An isoleucine on a surface loop, flanked by an aspartate and a valine, marked the middle of this site on a plastocyanin/azurin family copper-binding protein from Aliamphritea. The designs were minibinders of 65 residues. All structures and binding effects described here were predicted by computation and are not experimental results.

Target sequence: MPGKTELSKQVVNNQLPDISRRNWLFRVMQLGGALALPVPLVSLAAQQYKVSIQSFAFVPAQLKVAPGDQITWFNEDIVPHTATAKDHSWDTGIIEPGQQVTVQIPAGAGAEYYCLYHPMMLGSIS

Starting binder: QLNIRVLKVKKRGKRYYIKVEFRGREYEFRYDGRILYVRYKGTWISLRRKNSPQMYRIIDEIVRA

Co-folded model of the target and the binder:
């Protein structure tokens, strides 16, 4: 029965793969780096805005946004609409009644947009 | 799926005037069998069939009933 203590193989059985141990020191930097770099893609924290399309109008008609922000247009009207940049730098395409489209505003986009089908529908982003 | 409630249909000559409710808002249409108009701030704006095919089908169904 004394052989049990000699069999302290529970201690031995965790003989770590040498490769893993060697990497510990090398990993000091990796573990620091493995704590996910605060993902610069905290672009998920970029602001998101909503514009309702109702009664042939964009509501609100004016928004202040920064490059990289996202805008979602919700079409609450009975007919299709678009939100189309006057400088053509972006376009939602057709938004059917009850549907929505999200656009990320490109840097350098002009401020004014309109509906292609109903050009009297004006909006602006700044 | 447009859930539209028809409020009123009136014919004057060959023109139909249709009032409906959609999502809590009233809309007025004018239709002569060819061109569909929607009421906007005291004027009639035309709806191109290629841009609003579903609304044309709905209005055609309403006026044929």

That isoleucine, target I78, initially lay against binder I4, F22, Y27, F29 and M55. Binder V38, Y40 and I45 covered target F56, while binder R23 and R25 reached target E76 and Q54, respectively. Each variant was made from the best design so far, called the reference, and all mutations were in the binder.

## Variant 1

Binding was evaluated for F22→Y + F29→V, which hurt it severely in the prediction. Both phenylalanines, on binder strands, had touched target I78, and F22 also met D77. The variant could not be placed reliably, so lost coverage of I78 by the small valine was only a possible cause.

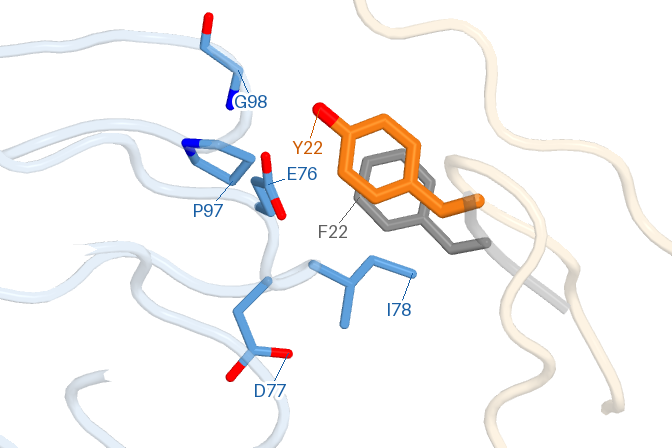
F22→Y near target D77, I78 and P97, with the old side chain gray, the new one orange and target residues blue. In every panel, a dashed line is a polar contact in that particular model; only those that persist from model to model count as bonds in the text.

## Variant 2

With F22→Y + F29→L included, the binder was expected to underperform the reference. Its position on the target was again uncertain. Only position 29 differed from variant 1, so the milder loss suggested that leucine replaced the ring beside target I78 better than the shorter valine.

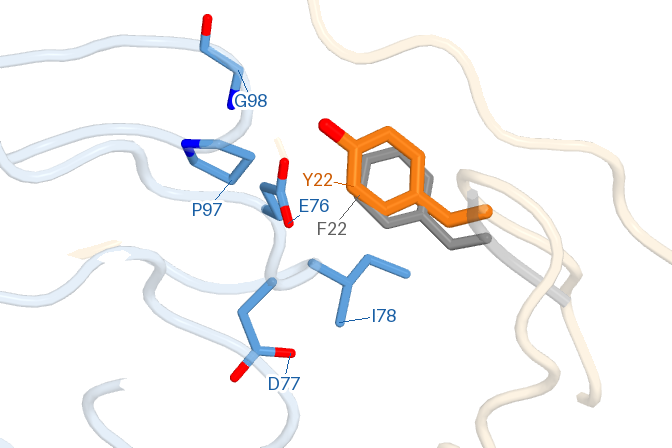
F22→Y beside target E76, D77 and I78.

## Variant 3

Carrying R23→F + R25→N, the binder was impaired in predicted binding. Loop residue R23 had rested against target E76, and strand residue R25 had hydrogen-bonded to target Q54. No dependable complex emerged, though removing two positive charges near an acidic loop may have contributed.

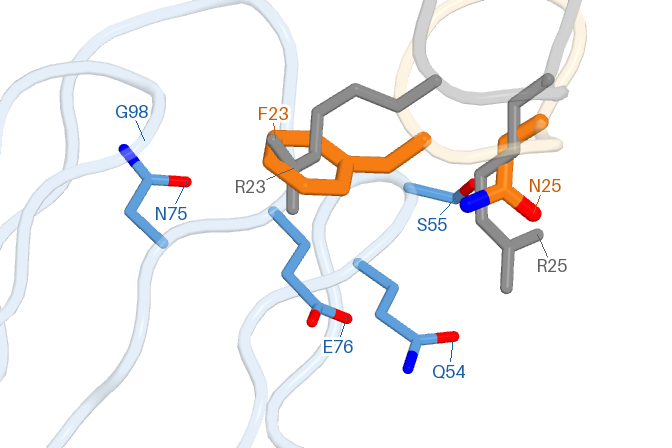
R23→F + R25→N near target Q54, S55 and E76.

## Variant 4

With Y27→M + N51→F, computed affinity fell sharply. Y27, on the third strand, had touched target I78 and hydrogen-bonded to D77, while loop residue N51 met target Y117. Methionine lacks the tyrosine hydroxyl, but without a trustworthy pose neither mutation could be singled out.

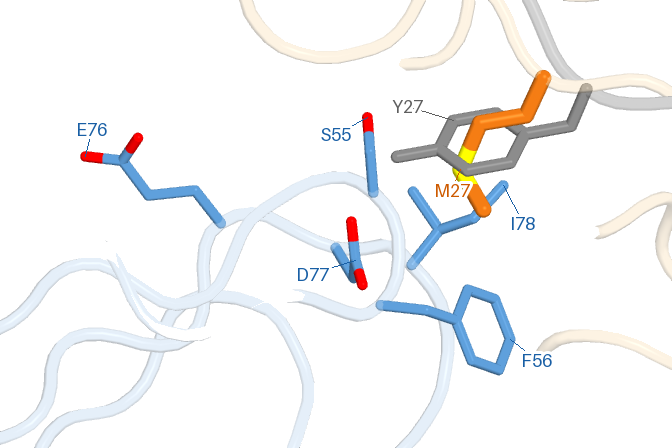
Y27→M beside target F56, D77 and I78.

## Variant 5

The pair F22→K + Y40→I hurt modelled binding. K22 still reached target I78 but no longer D77, and I40, on the fourth strand, kept the tyrosine's contacts with target F56 and M120. Binder R25 gained a salt bridge to target E76, but binder I4 left I78 and R23 left E76. A flexible lysine probably supported this edge less well than a ring.

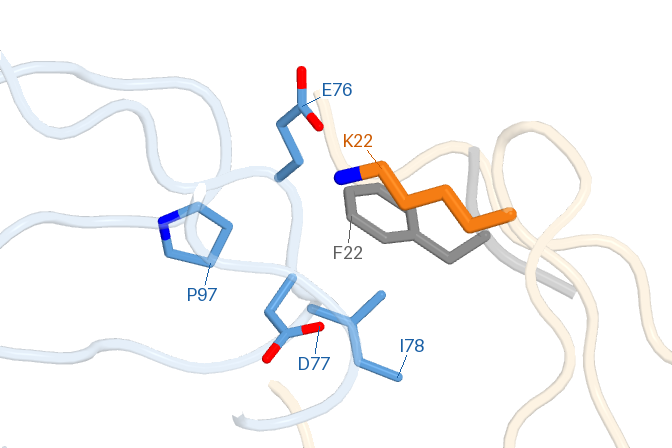
F22→K near target E76, D77 and I78.

## Variant 6

As long as it held F22→K + F29→Y, the binder was predicted to trail the reference by a wide margin. Both nonpolar rings at target I78 had given way to more polar groups, which may have been costly to bury. The binding geometry remained unresolved.

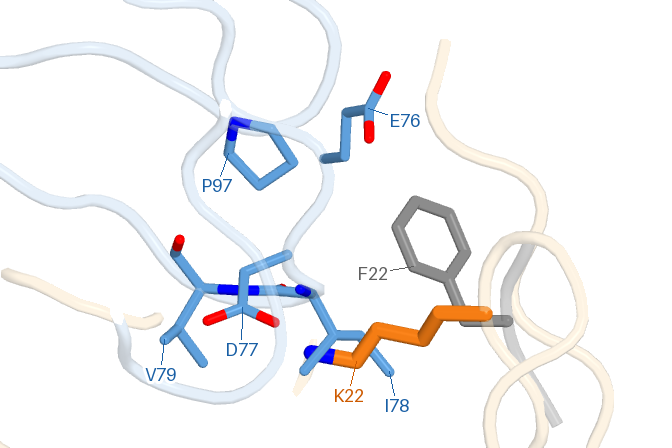
F22→K near target D77, I78 and V79, with the variant laid onto the earlier design's pose.

## Variant 7

Carrying F22→I + M55→K, the binder was greatly impaired in computed binding. M55 had reached target I78 from the binder's helix. A charge there would plausibly suit the isoleucine poorly, but F22 changed too, and no reliable structure separated the effects.

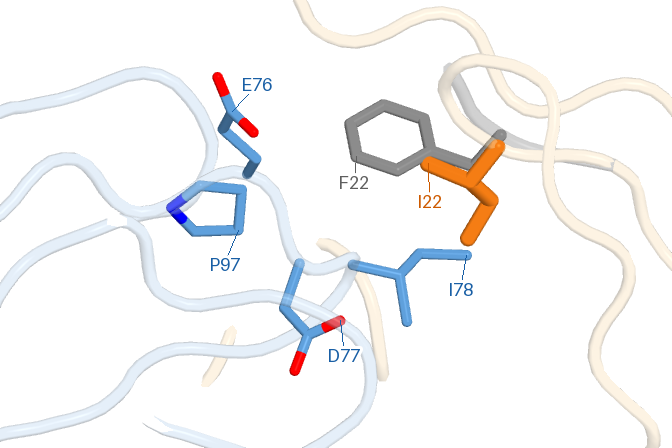
F22→I near target D77, I78 and P97, shown on the earlier design's pose.

## Variant 8

With R25→K + F29→E, predicted affinity dropped. Lysine kept the charge of the arginine that had bonded to target Q54, whereas glutamate replaced a ring against target I78 with an acid. That mismatch seemed the likelier cause, although the new contacts could not be established.

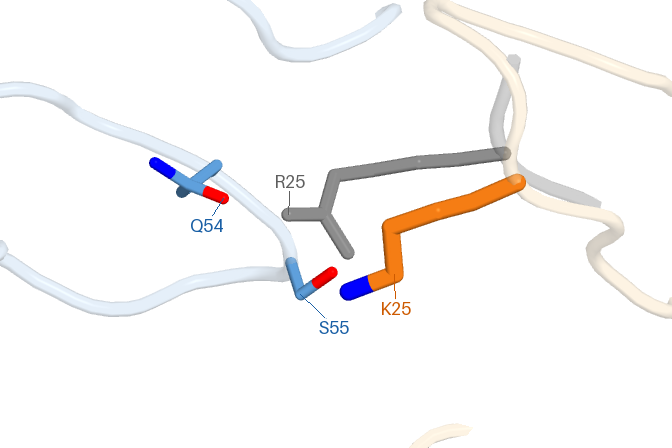
R25→K near target Q54 and S55, overlaid on the earlier design's pose.

## Variant 9

Binding was modelled for F22→H + F29→L, which weakened it. As in variant 2, a more polar ring and a leucine replaced the phenylalanines at target I78, and the placement was doubtful. Histidine offered no evident advantage over tyrosine.

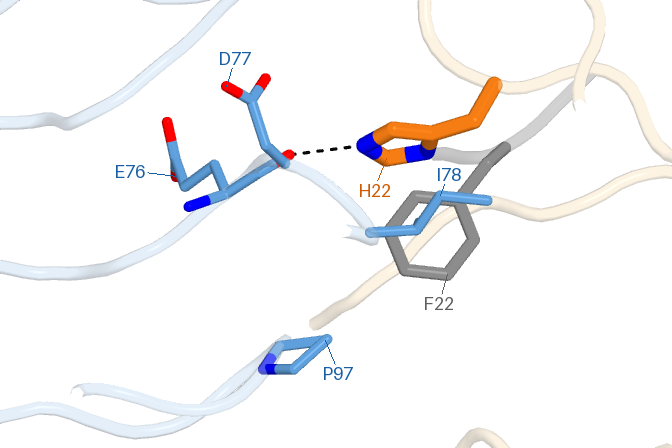
F22→H beside target E76, D77 and I78.

## Variant 10

With R23→L + Y27→L present, the binder was expected to fall far short of the reference. The mutations removed the charge beside target E76 and the hydrogen-bond donor to target D77. Losing both may have left these acids poorly matched, but no credible pose confirmed it.

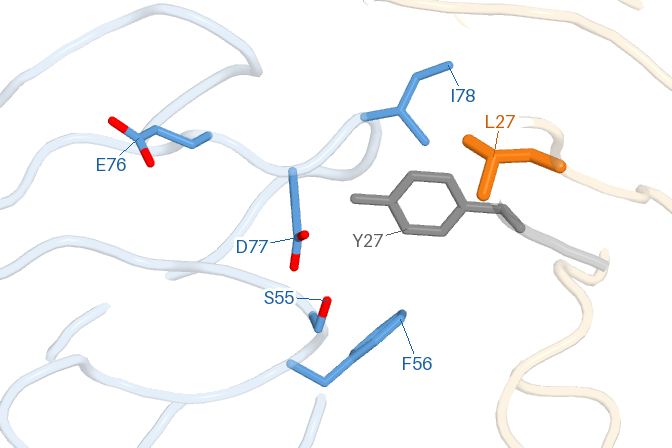
Y27→L near target F56, D77 and I78.

## Variant 11

Carrying Y40→V + S52→V, the binder was improved in predicted binding and became the reference. V40 kept target F56 but gave up M120. In a binder loop, S52 had only grazed target V79 and P80, whereas V52 settled against V79. Binder R25 also formed a salt bridge with target E76. The new valine pairing was a plausible source of the gain, though neither mutation was tested alone.

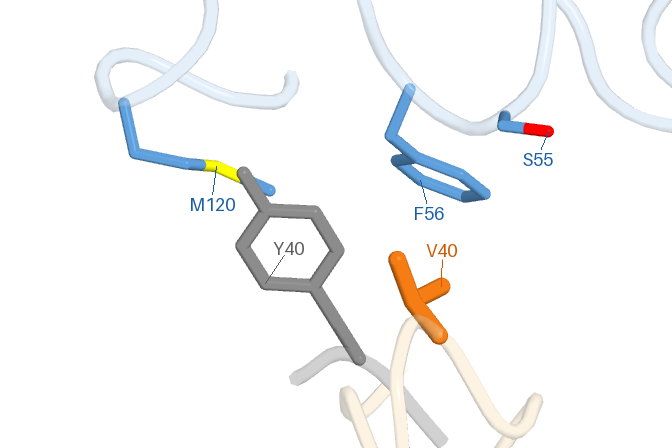
Y40→V near target S55, F56 and M120.

## Variant 12

With R5→L + N51→H, computed affinity rose, and both mutations were carried forward. Position 5, on the first strand, had no lasting target contact before or after. H51 met target Y117 as asparagine had. Its ring may have suited the tyrosine better, but the contacts did not explain the gain.

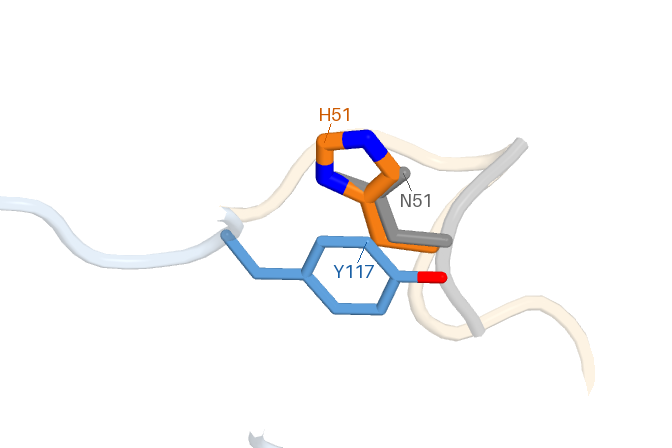
N51→H beside target Y117.

## Variant 13

The pair Y27→L + V38→L neither helped nor hurt predicted binding and was not kept. L27 held target I78 but lost the tyrosine's contacts with F56 and D77, including the hydrogen bond. L38 stayed against F56. Binder I45 shifted from target M120 to F56 and binder H51 gained target P80, while binder L47 left F56 and M55 left I78. These changes apparently balanced, so the bond to D77 was dispensable in this setting.

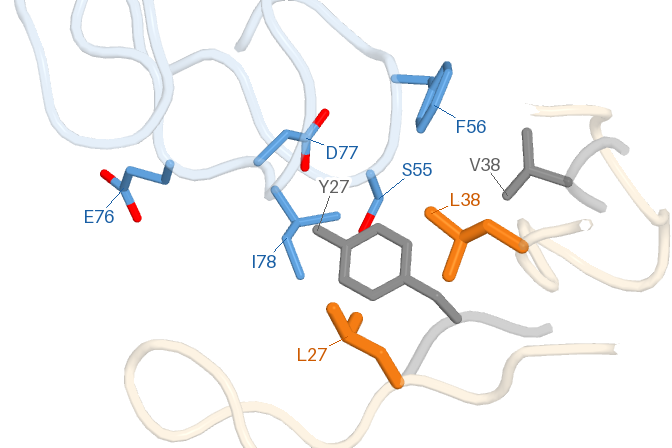
Y27→L + V38→L around target F56, D77 and I78.

## Variant 14

With I18→V + R25→F included, the binder was expected to outbind the reference, which it replaced. Position 18, on the second strand, made no persistent target contact in either form. F25 lay against target Q54, giving up the arginine's hydrogen bond there and its salt bridge to E76. A ring covering the glutamine may have been worth more than those polar links, although an indirect effect of V18 remained possible.

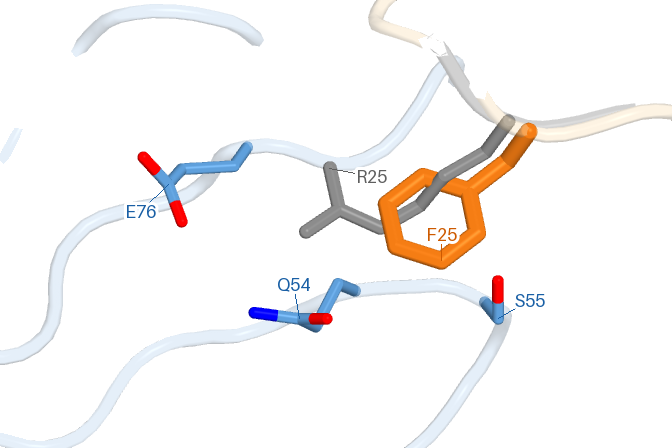
R25→F near target Q54, S55 and E76.

## Variant 15

Carrying V38→F + V52→L, the binder was heavily impaired in modelled binding. The valines had fitted against target F56 and V79, respectively, and both replacements were larger. Crowding was a reasonable guess, but the variant had no well-defined pose.

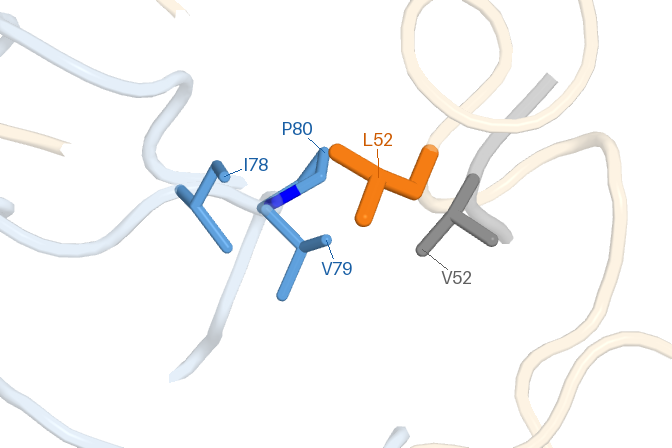
V52→L near target I78, V79 and P80, with the variant placed on the earlier design's pose.

## Variant 16

With I4→L + F22→S, predicted affinity declined. L4, in the loop at the start of the binder, kept target I78, and binder L2 now reached it too. S22 lost target D77 and only brushed I78. The leucines apparently could not make up for the missing ring.

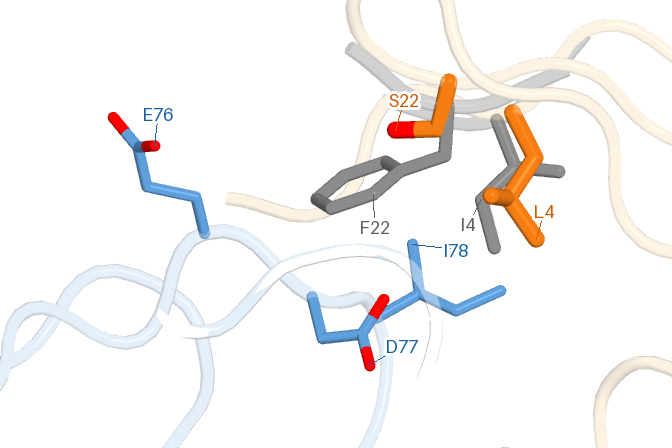
I4→L + F22→S around target E76, D77 and I78.

## Variant 17

Binding was computed for I4→M + R23→Y, which hurt it badly. I4 had touched target I78, and R23 had met target E76. Losing the positive charge may again have mattered, but an uncertain placement left the cause open.

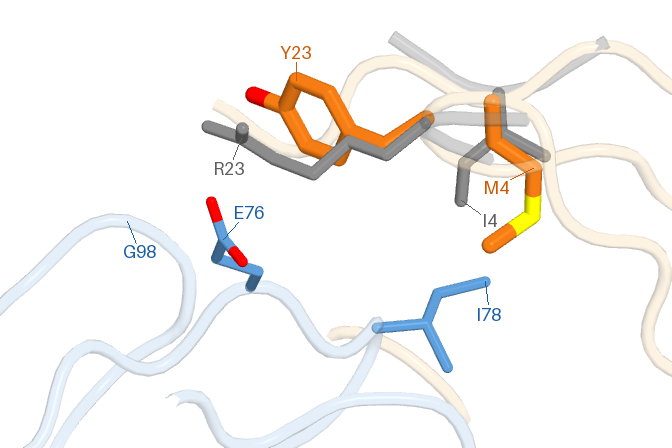
I4→M + R23→Y near target E76, I78 and G98, drawn on the earlier design's pose.

## The resulting design

Variant 14 was the best overall, with a confidently modelled interface and far better predicted binding than the start. It carried R5→L + I18→V + R25→F + Y40→V + N51→H + S52→V.

Final binder: QLNILVLKVKKRGKRYYVKVEFRGFEYEFRYDGRILYVRVKGTWISLRRKHVPQMYRIIDEIVRA

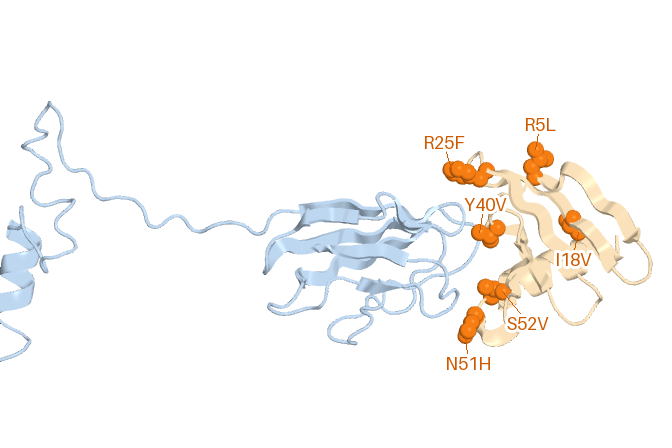
The whole final complex, with the target pale blue, the binder pale orange and side chains that differ from the start as orange spheres.

The predictions favored a nonpolar enclosure for target I78, built from binder I4, F22, Y27, F29 and M55. They also favored keeping binder R23 beside target E76. Every variant that replaced F22, R23 or F29 fared worse, though each carried a second mutation. Binder Y27 supplied a hydrogen bond to target D77, but leucine was tolerated there alongside L38.

Around that center, the predictions favored compact hydrophobic residues at binder positions 38 and 40 against target F56 and at 52 against target V79, with binder I45 covering target M120. The best design also set binder F25 against target Q54 and binder H51 against target Y117. The changes to avoid, on this paired evidence, were small or polar replacements for the phenylalanines at target I78, new charges facing it, loss of R23, and enlarging positions 38 and 52 together.